User: How can a small helical binder cover a site where hydrophobic side chains sit among charged groups and exposed backbone? The target is a serine/threonine protein kinase from an unclassified Microcystis, possibly just one domain.

Target sequence: MLDQMMRMLEGQQIGPYRLNKFLGAGGFGGVFHASEMVRNTSVQEVAIKVIPESSDDKLIELKNARKLEHSNLIKAYSVGEFTFFNTEMLYLVMELAQGSLENHIAKGGLSADEIKNITAQVAQGLNYLHGQNKVHRDLKPGNILKVNQQYKLADFGLIRTLNNKSHTQTVHNSGTIIYMPPEAFRGDISS

Starting minibinder: EDDDESEEERRERRRLAADMVYDARQMLDIMMTLIQHSRGKDDPEDRKELLKELFEVFPENRDLIKEFFEEDIEEFFEEFLEEEEEEE

The two are predicted to dock like this:
């Protein structure tokens, strides 16, 4: 049902974006290759995640994800909304990747230098998140995307558990940013 | 009483630490996958260089990284650390 709805969005114009091709379902939404259009001219190719809900909590989550900025994190450009078949939806515009680490592993042929570079870049992105008291919780080769000469983490700030609970609570503890008090780092624990 | 860390606060601290440990473990699993699919041989020297890069880039989680290496990797990891300390 969600997958069928996402396929129906192919070819739709959402704000200044034309959704070209459904790339796959992820979490509680779908990801598309899209073109930013000025009149009949594509001025930028992007990825767009369409989220079939528009709650204030979800909007705040997307706003917070846009605040994270690091060379090894997928850049989020903007957030928008639209209505499709009486369903209010949100969308997140992101930089478009050329592939994933999963694709690269499947092709084979990684050199030791490539592995060293990939590992360092993933670790730098994760270290940035942890320094912001944030966790990824779904780090895997499919969530490590290649943009030009860099590897970048995608889908950080996981919200997966909201999809099946429906409406009982905000899920701060299972898919959101968790604050860690300074006392935990200073050694009060060691004694 | 106001000075005591509440049970709720201890649970939150442990949960955050567990989540960071989980992230670090997933990172190490990715590293091992990359090594297994390397174009060349599975060379212990290449593994050693990779671990050195992890320690230099990921210093806040160094102790956590040590905890996540199992059997062969943990032994290799500690040997690497001891070798660095003994260097004159």
């Amino acid at each position: 049902m969600l997958d069928q709805m996402m396929r129906m969005l192919e070819g739709q114009q959402i704000g200044p974006y034309r959704l070209n091709k459904f790339l796959g379902a992820g979490g509680f939404g779908g990801v598309f290759h899209a073109s930013e259009m000025v009149r009949n001219t594509s001025v930028q190719e992007v990825a767009i995640k369409v989220i079939p809900e528009s709650s204030d909590d979800k909007l705040i989550e997307l706003k917070n994800a846009r605040k994270l900025e690091h060379s090894n994190l997928i850049k989020a450009y903007s957030v928008g909304e639209f209505t499709f078949f009486n369903t209010e939806m949100l969308y997140l515009v992101m930089e478009l990747a050329q592939g994933s680490l999963e694709n690269h592993i499947a092709k084979g042929g990684l050199s030791a230098d490539e592995i060293k570079n990939i590992t360092a870049q993933v670790a730098q992105g994760l270290n940035y998140l942890h320094g912001q008291n944030k966790v990824h919780r779904d780090l895997k080769p499919g969530n490590i995307l290649k943009v030009n000469q860099q590897y970048k983490l995608a889908d950080f700030g996981l919200i997966r558990t909201l999809n099946n609970k429906s409406h009982t609570q905000t899920v701060h503890n299972s898919g959101t940013i968790i604050y860690m008090p300074p006392e935990a780092f200073r050694g009060d624990i060691s004694s | 009483e106001d000075d005591d860390e509440s049970e709720e606060e201890r649970r939150e601290r442990r949960r955050l630490a567990a989540d960071m440990v989980y992230d670090a473990r997933q990172m190490l699993d990715i590293m091992m996958t990359l090594i297994q699919h390397s174009r060349g041989k599975d060379d212990p020297e290449d593994r050693k260089e990779l671990l050195k890069e992890l320690f230099e880039v990921f210093p806040e989680n160094r102790d956590l990284i040590k905890e996540f290496f199992e059997e062969d990797i943990e032994e290799f990891f500690e040997e690497f650390l001891e070798e660095e300390e003994e260097e004159e």

Advisor: It has to match oily surfaces while giving buried polar groups partners. The binder's first helix runs along the site, and its second lies against a target helix. All structures and binding effects here are computed estimates, untested by experiment. The binder has 88 residues, so any residue numbered above 100 is the target's.

User: What happens with R39G and F58R, both in binder loops?

Advisor: The pair is predicted to be harmless, though no improvement. R39 gives up backbone hydrogen bonds with G109 and L110 and a salt bridge to E114, while position 58 leaves A123, L126 and N127. The binder shifts, and the contacts don't explain the tolerance.

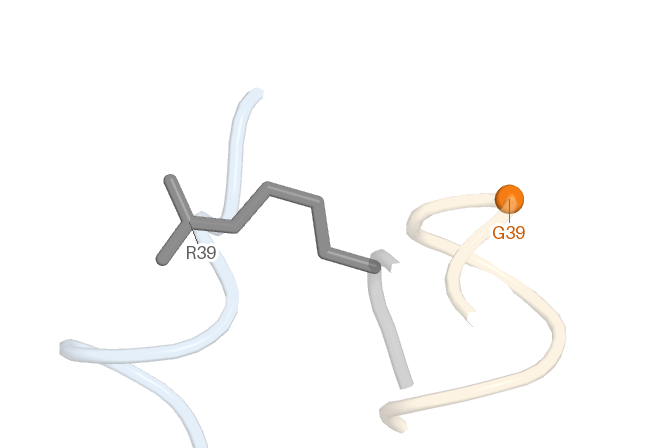
R39G, with the old side chain gray and the new one orange; target residues, absent here, are blue in other close-ups. These views use one predicted model apiece and draw its polar contacts as dashes; the text counts only contacts that most of the models share.

User: And E12K, in the first helix?

Advisor: Predicted binding is about the same. The glutamate has no steady partner, and lysine only grazes L162.

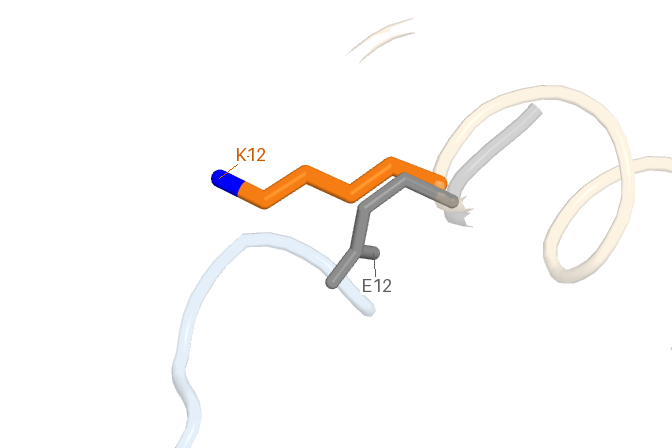
E12K, with the old binder overlaid on the new pose.

User: What about D23Y with L54D?

Advisor: This design is predicted to bind far more weakly, and it has no reliable pose. D23 normally hydrogen-bonds to H130 and the backbone of H136 and R137, while L54 rests on T119. Tyrosine may disrupt that network, or aspartate may bury a charge.

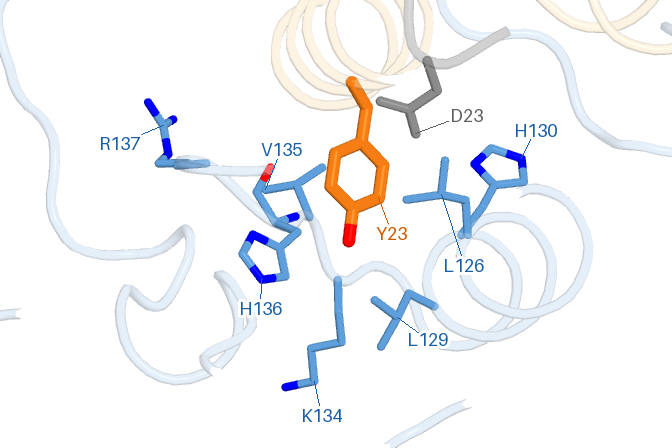
D23Y among target residues including H130, H136 and R137.

User: Suppose the only change is L54I, in the second helix.

Advisor: That is predicted to be neutral. The pose shifts, but the similarly hydrophobic isoleucine still meets T119.

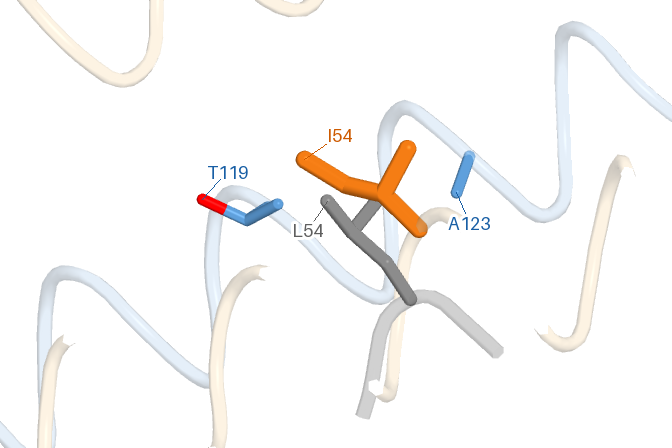
L54I beside target T119 and A123.

User: How about D19S, Q26H and V57H?

Advisor: Together they leave predicted binding about level. Position 19 loses its salt bridge to R137, and position 26 its hydrogen bond to the L139 backbone. In the shifted pose, H57 adds A120 and M31 gains hydrophobic contacts, which may compensate.

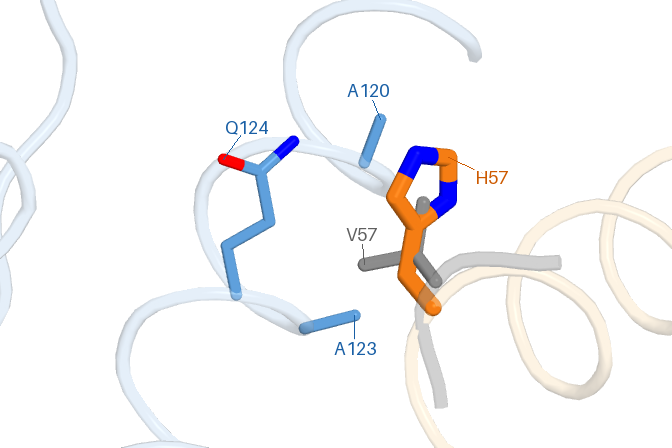
V57H with target A120, A123 and Q124.

User: And D19N with L34M?

Advisor: These are predicted to be harmless. N19 trades R137 for L162. M34 keeps leucine's hydrophobic patch of L101, I105, I115 and I118 and adds L110, while R39 loses its salt bridge.

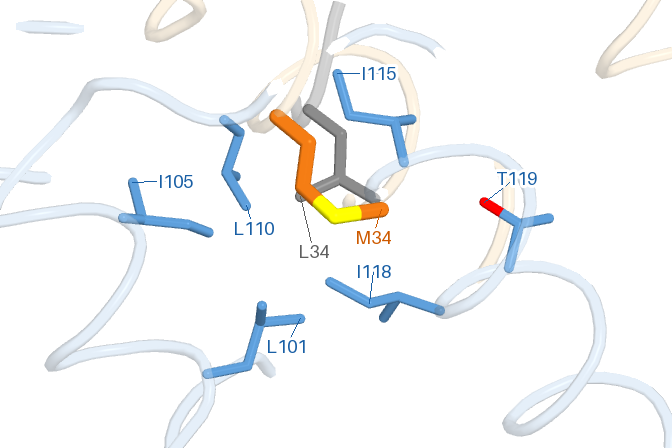
L34M against target residues including L101, I105 and L110.

User: What do L16F, Y22A and L34F do?

Advisor: Their predicted effect is neutral, so the start remains the running best. F16 spreads over V135, L162 and their neighbors, A22 loses R137, and F34 exchanges I118 for P141. Gains and losses may cancel as the binder moves.

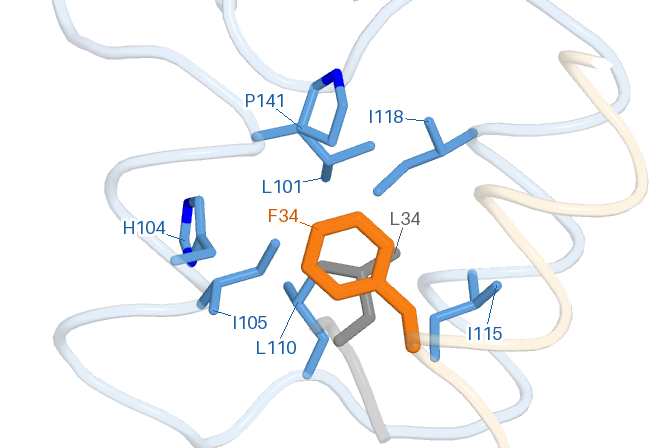
L34F near target residues including L101, I115 and P141.

User: What about A24Y, in the first helix?

Advisor: It is predicted to be helpful, and this design becomes the running best. Alanine scarcely reaches L126, whereas tyrosine lies against both L126 and H130. The ring probably fills unused space, outweighing some contacts lost at R39.

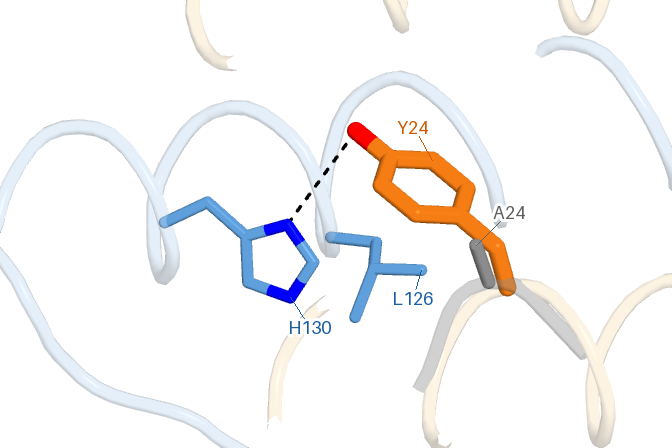
A24Y beside target L126 and H130.

User: Keeping Y24, what about R15K, I30R and V57T?

Advisor: The design is predicted to bind more weakly. I30 nestles against L139, K140, P141 and I144, but arginine offers only a hydrogen bond to the L139 backbone. Position 15 has no steady partner either way, and T57 swaps N127 for Q124. Lost hydrophobic packing at 30 is a plausible cause, though it isn't isolated.

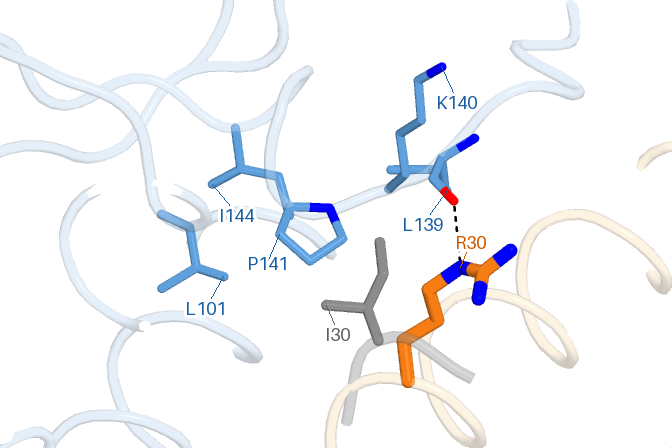
I30R near target residues including L139, P141 and I144.

User: And M27I with T33V?

Advisor: Predicted binding hardly moves. I27 keeps V122 and gains L139 but leaves T119, A123 and L126. Either residue at 33 only brushes I105.

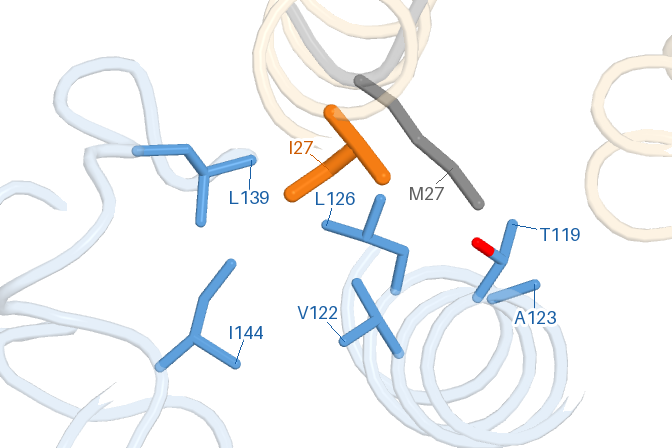
M27I among target residues including V122, L126 and L139.

User: What if the second helix takes L50S, E53Q and V57S?

Advisor: The set is predicted to be harmless. L50 loses its packing on I115, K116 and T119, V57 loses A123 and N127, and E53 had little contact to lose. This face may contribute little in this design.

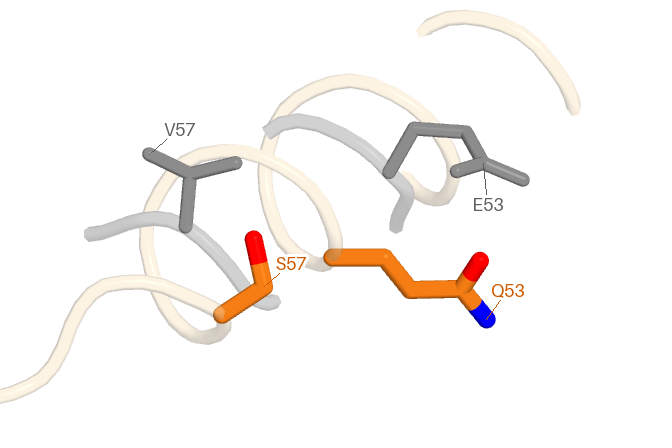
V57S and E53Q, with the old binder overlaid on the new pose.

User: How do M27Q and L64N fare?

Advisor: This design is predicted to bind more tightly, and both changes carry forward. Q27 retains only L126 of methionine's partners, while N64, in the third helix, makes a new hydrogen bond to N127. The binder shifts, bringing L54 against I115, K116 and T119. The new bond or the new seating could be responsible.

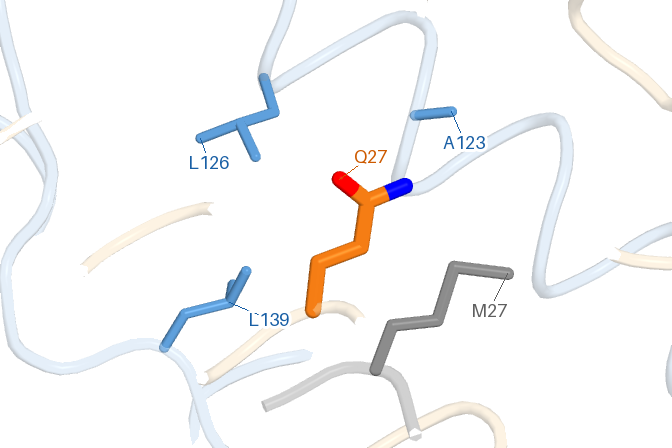
M27Q with target A123, L126 and L139.

User: From there, what about A17G and Q27R?

Advisor: They are predicted to be very harmful. Position 17 has no steady target contact, but glycine may destabilize the helix. R27 adds V122 and A123, putting a charge against nonpolar surface, and in the altered pose F58 leaves Q124 and N127. Either change could be at fault.

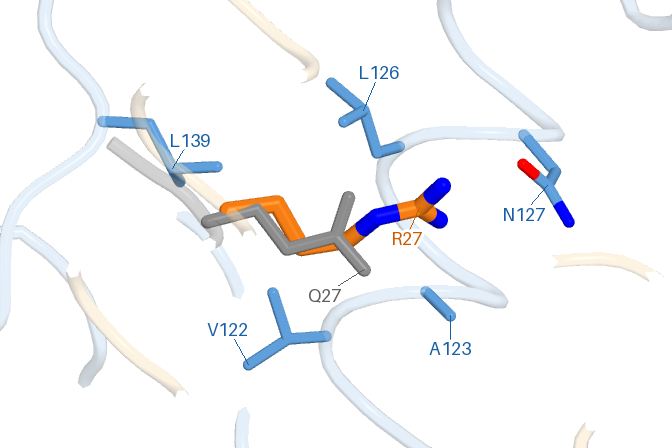
Q27R near target residues including V122, A123 and L126.

User: And L16F with M31V?

Advisor: Weaker binding is predicted. F16 extends from N133 to K134, V135 and L162, and V31 still meets T119, but F58 and N61 lose contacts. L16F appeared earlier in a neutral design, so suspicion falls on valine, a poorer helix former, though that design differed in other ways.

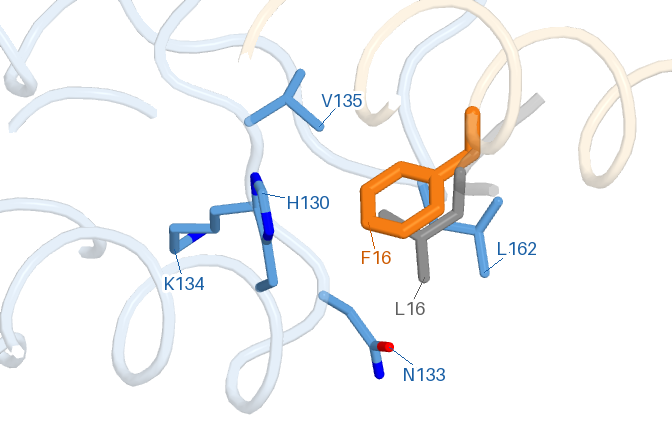
L16F beside target residues including N133, V135 and L162.

User: What comes of I35A, L54A and V57I?

Advisor: The combination is predicted to be helpful and gives the new running best. A35 now skims I115, A54 keeps T119 but releases I115 and K116, and I57 meets K116 and A120 just as valine does. The contacts don't explain the gain, although alanine may stabilize the helices.

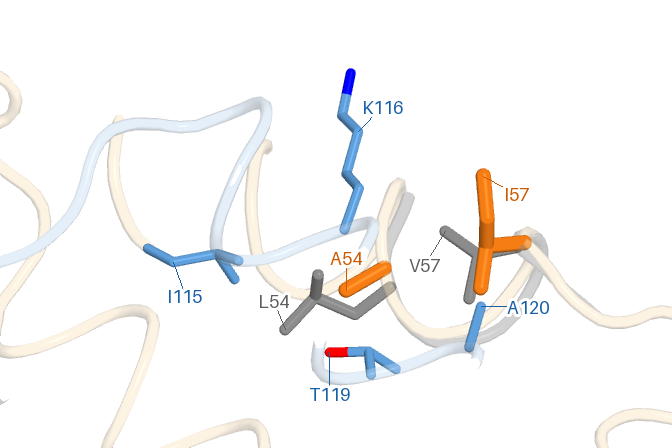
V57I and L54A with target I115, K116, T119 and A120.

User: What does L34M do alone in this design?

Advisor: Here it is predicted to bind far more weakly. Methionine again adds L110, but the pose shifts, H37 loses its backbone hydrogen bond with L110, and Y24 leaves L126. Since the change was tolerated alongside D19N earlier, its cost seems to depend on the surrounding design.

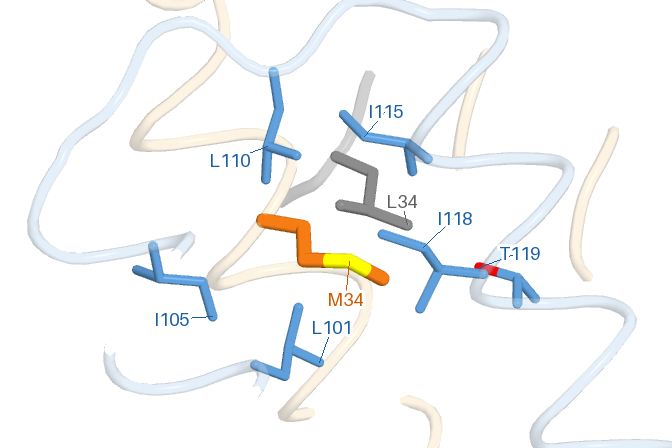
L34M among target residues including L110, I115 and I118.

User: And H37N with F58M?

Advisor: The pair is predicted to be strongly harmful. N37 still touches I105 but lacks the backbone bond with L110, and M58 lets go of A123, Q124 and N127 as the binder shifts. Losing F58's contacts was tolerated in the starting design, so the blame can't be assigned.

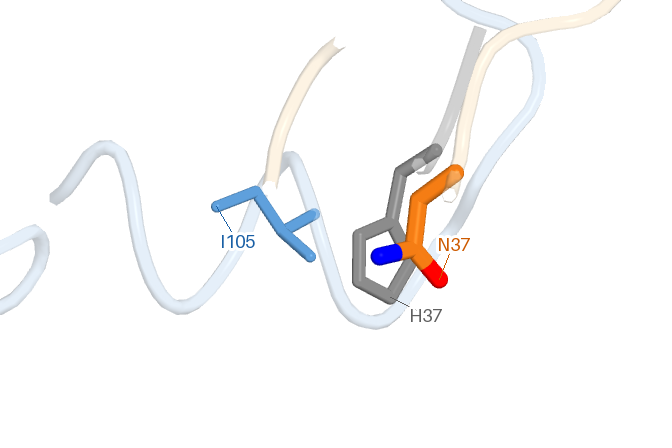
H37N beside target I105.

User: What about R39P?

Advisor: Much weaker binding is predicted. Proline only grazes L110, losing the hydrogen bonds with G109 and L110 and the E114 salt bridge, and H37's backbone bond goes too. Glycine shed similar contacts without penalty in an earlier pair, so proline's rigid backbone, or this design's greater reliance on the loop, may be the reason.

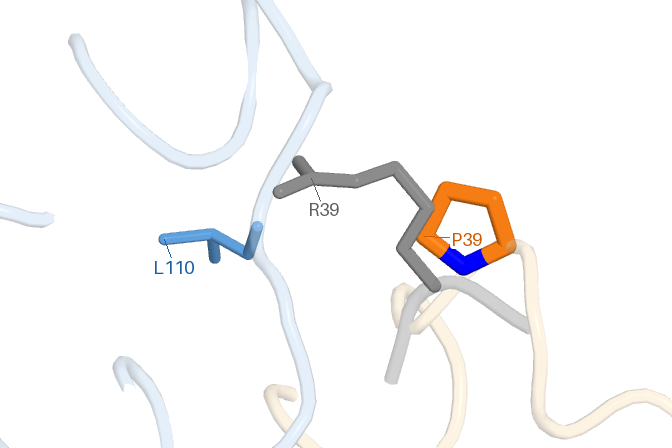
R39P beside target L110.

User: Which design is best overall?

Advisor: The one carrying A24Y, M27Q, I35A, L54A, V57I and L64N. It is predicted to bind far more tightly than the start, with a confidently modeled interface.

Final sequence: EDDDESEEERRERRRLAADMVYDYRQQLDIMMTLAQHSRGKDDPEDRKELLKEAFEIFPENRDNIKEFFEEDIEEFFEEFLEEEEEEE

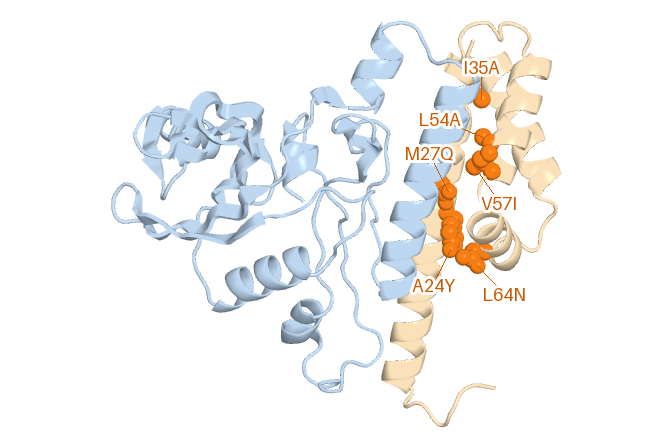
The final complex, with the target pale blue, the binder pale orange and the changed side chains as orange spheres.

User: So what does this target want from a binder?

Advisor: The predictions favor a first helix that combines polar anchors with hydrophobic packing. D23 bonds to H130 and the nearby backbone, I30 and L34 supply aliphatic side chains to the nonpolar patches, and Y24, the only individually isolated gain, lays an aromatic ring on L126 and H130. Beyond them, H37 and R39 pair with the backbone of L110, and R39 meets E114.

Glutamine at 27 with asparagine at 64 is favored as a pair, although the N64 hydrogen bond is absent from the final model. Alanines at 35 and 54 with isoleucine at 57 are likewise favored as a set, with F58 covering A123, Q124 and N127.

In the final design, the predictions argue against proline at 39 and methionine at 34. Less certainly, because the changes came in groups, they disfavor arginine at 27 or 30, tyrosine at 23, aspartate at 54, valine at 31, and replacing H37 and F58 together. Extra contact at one position is no assurance of a predicted gain when contacts elsewhere are lost.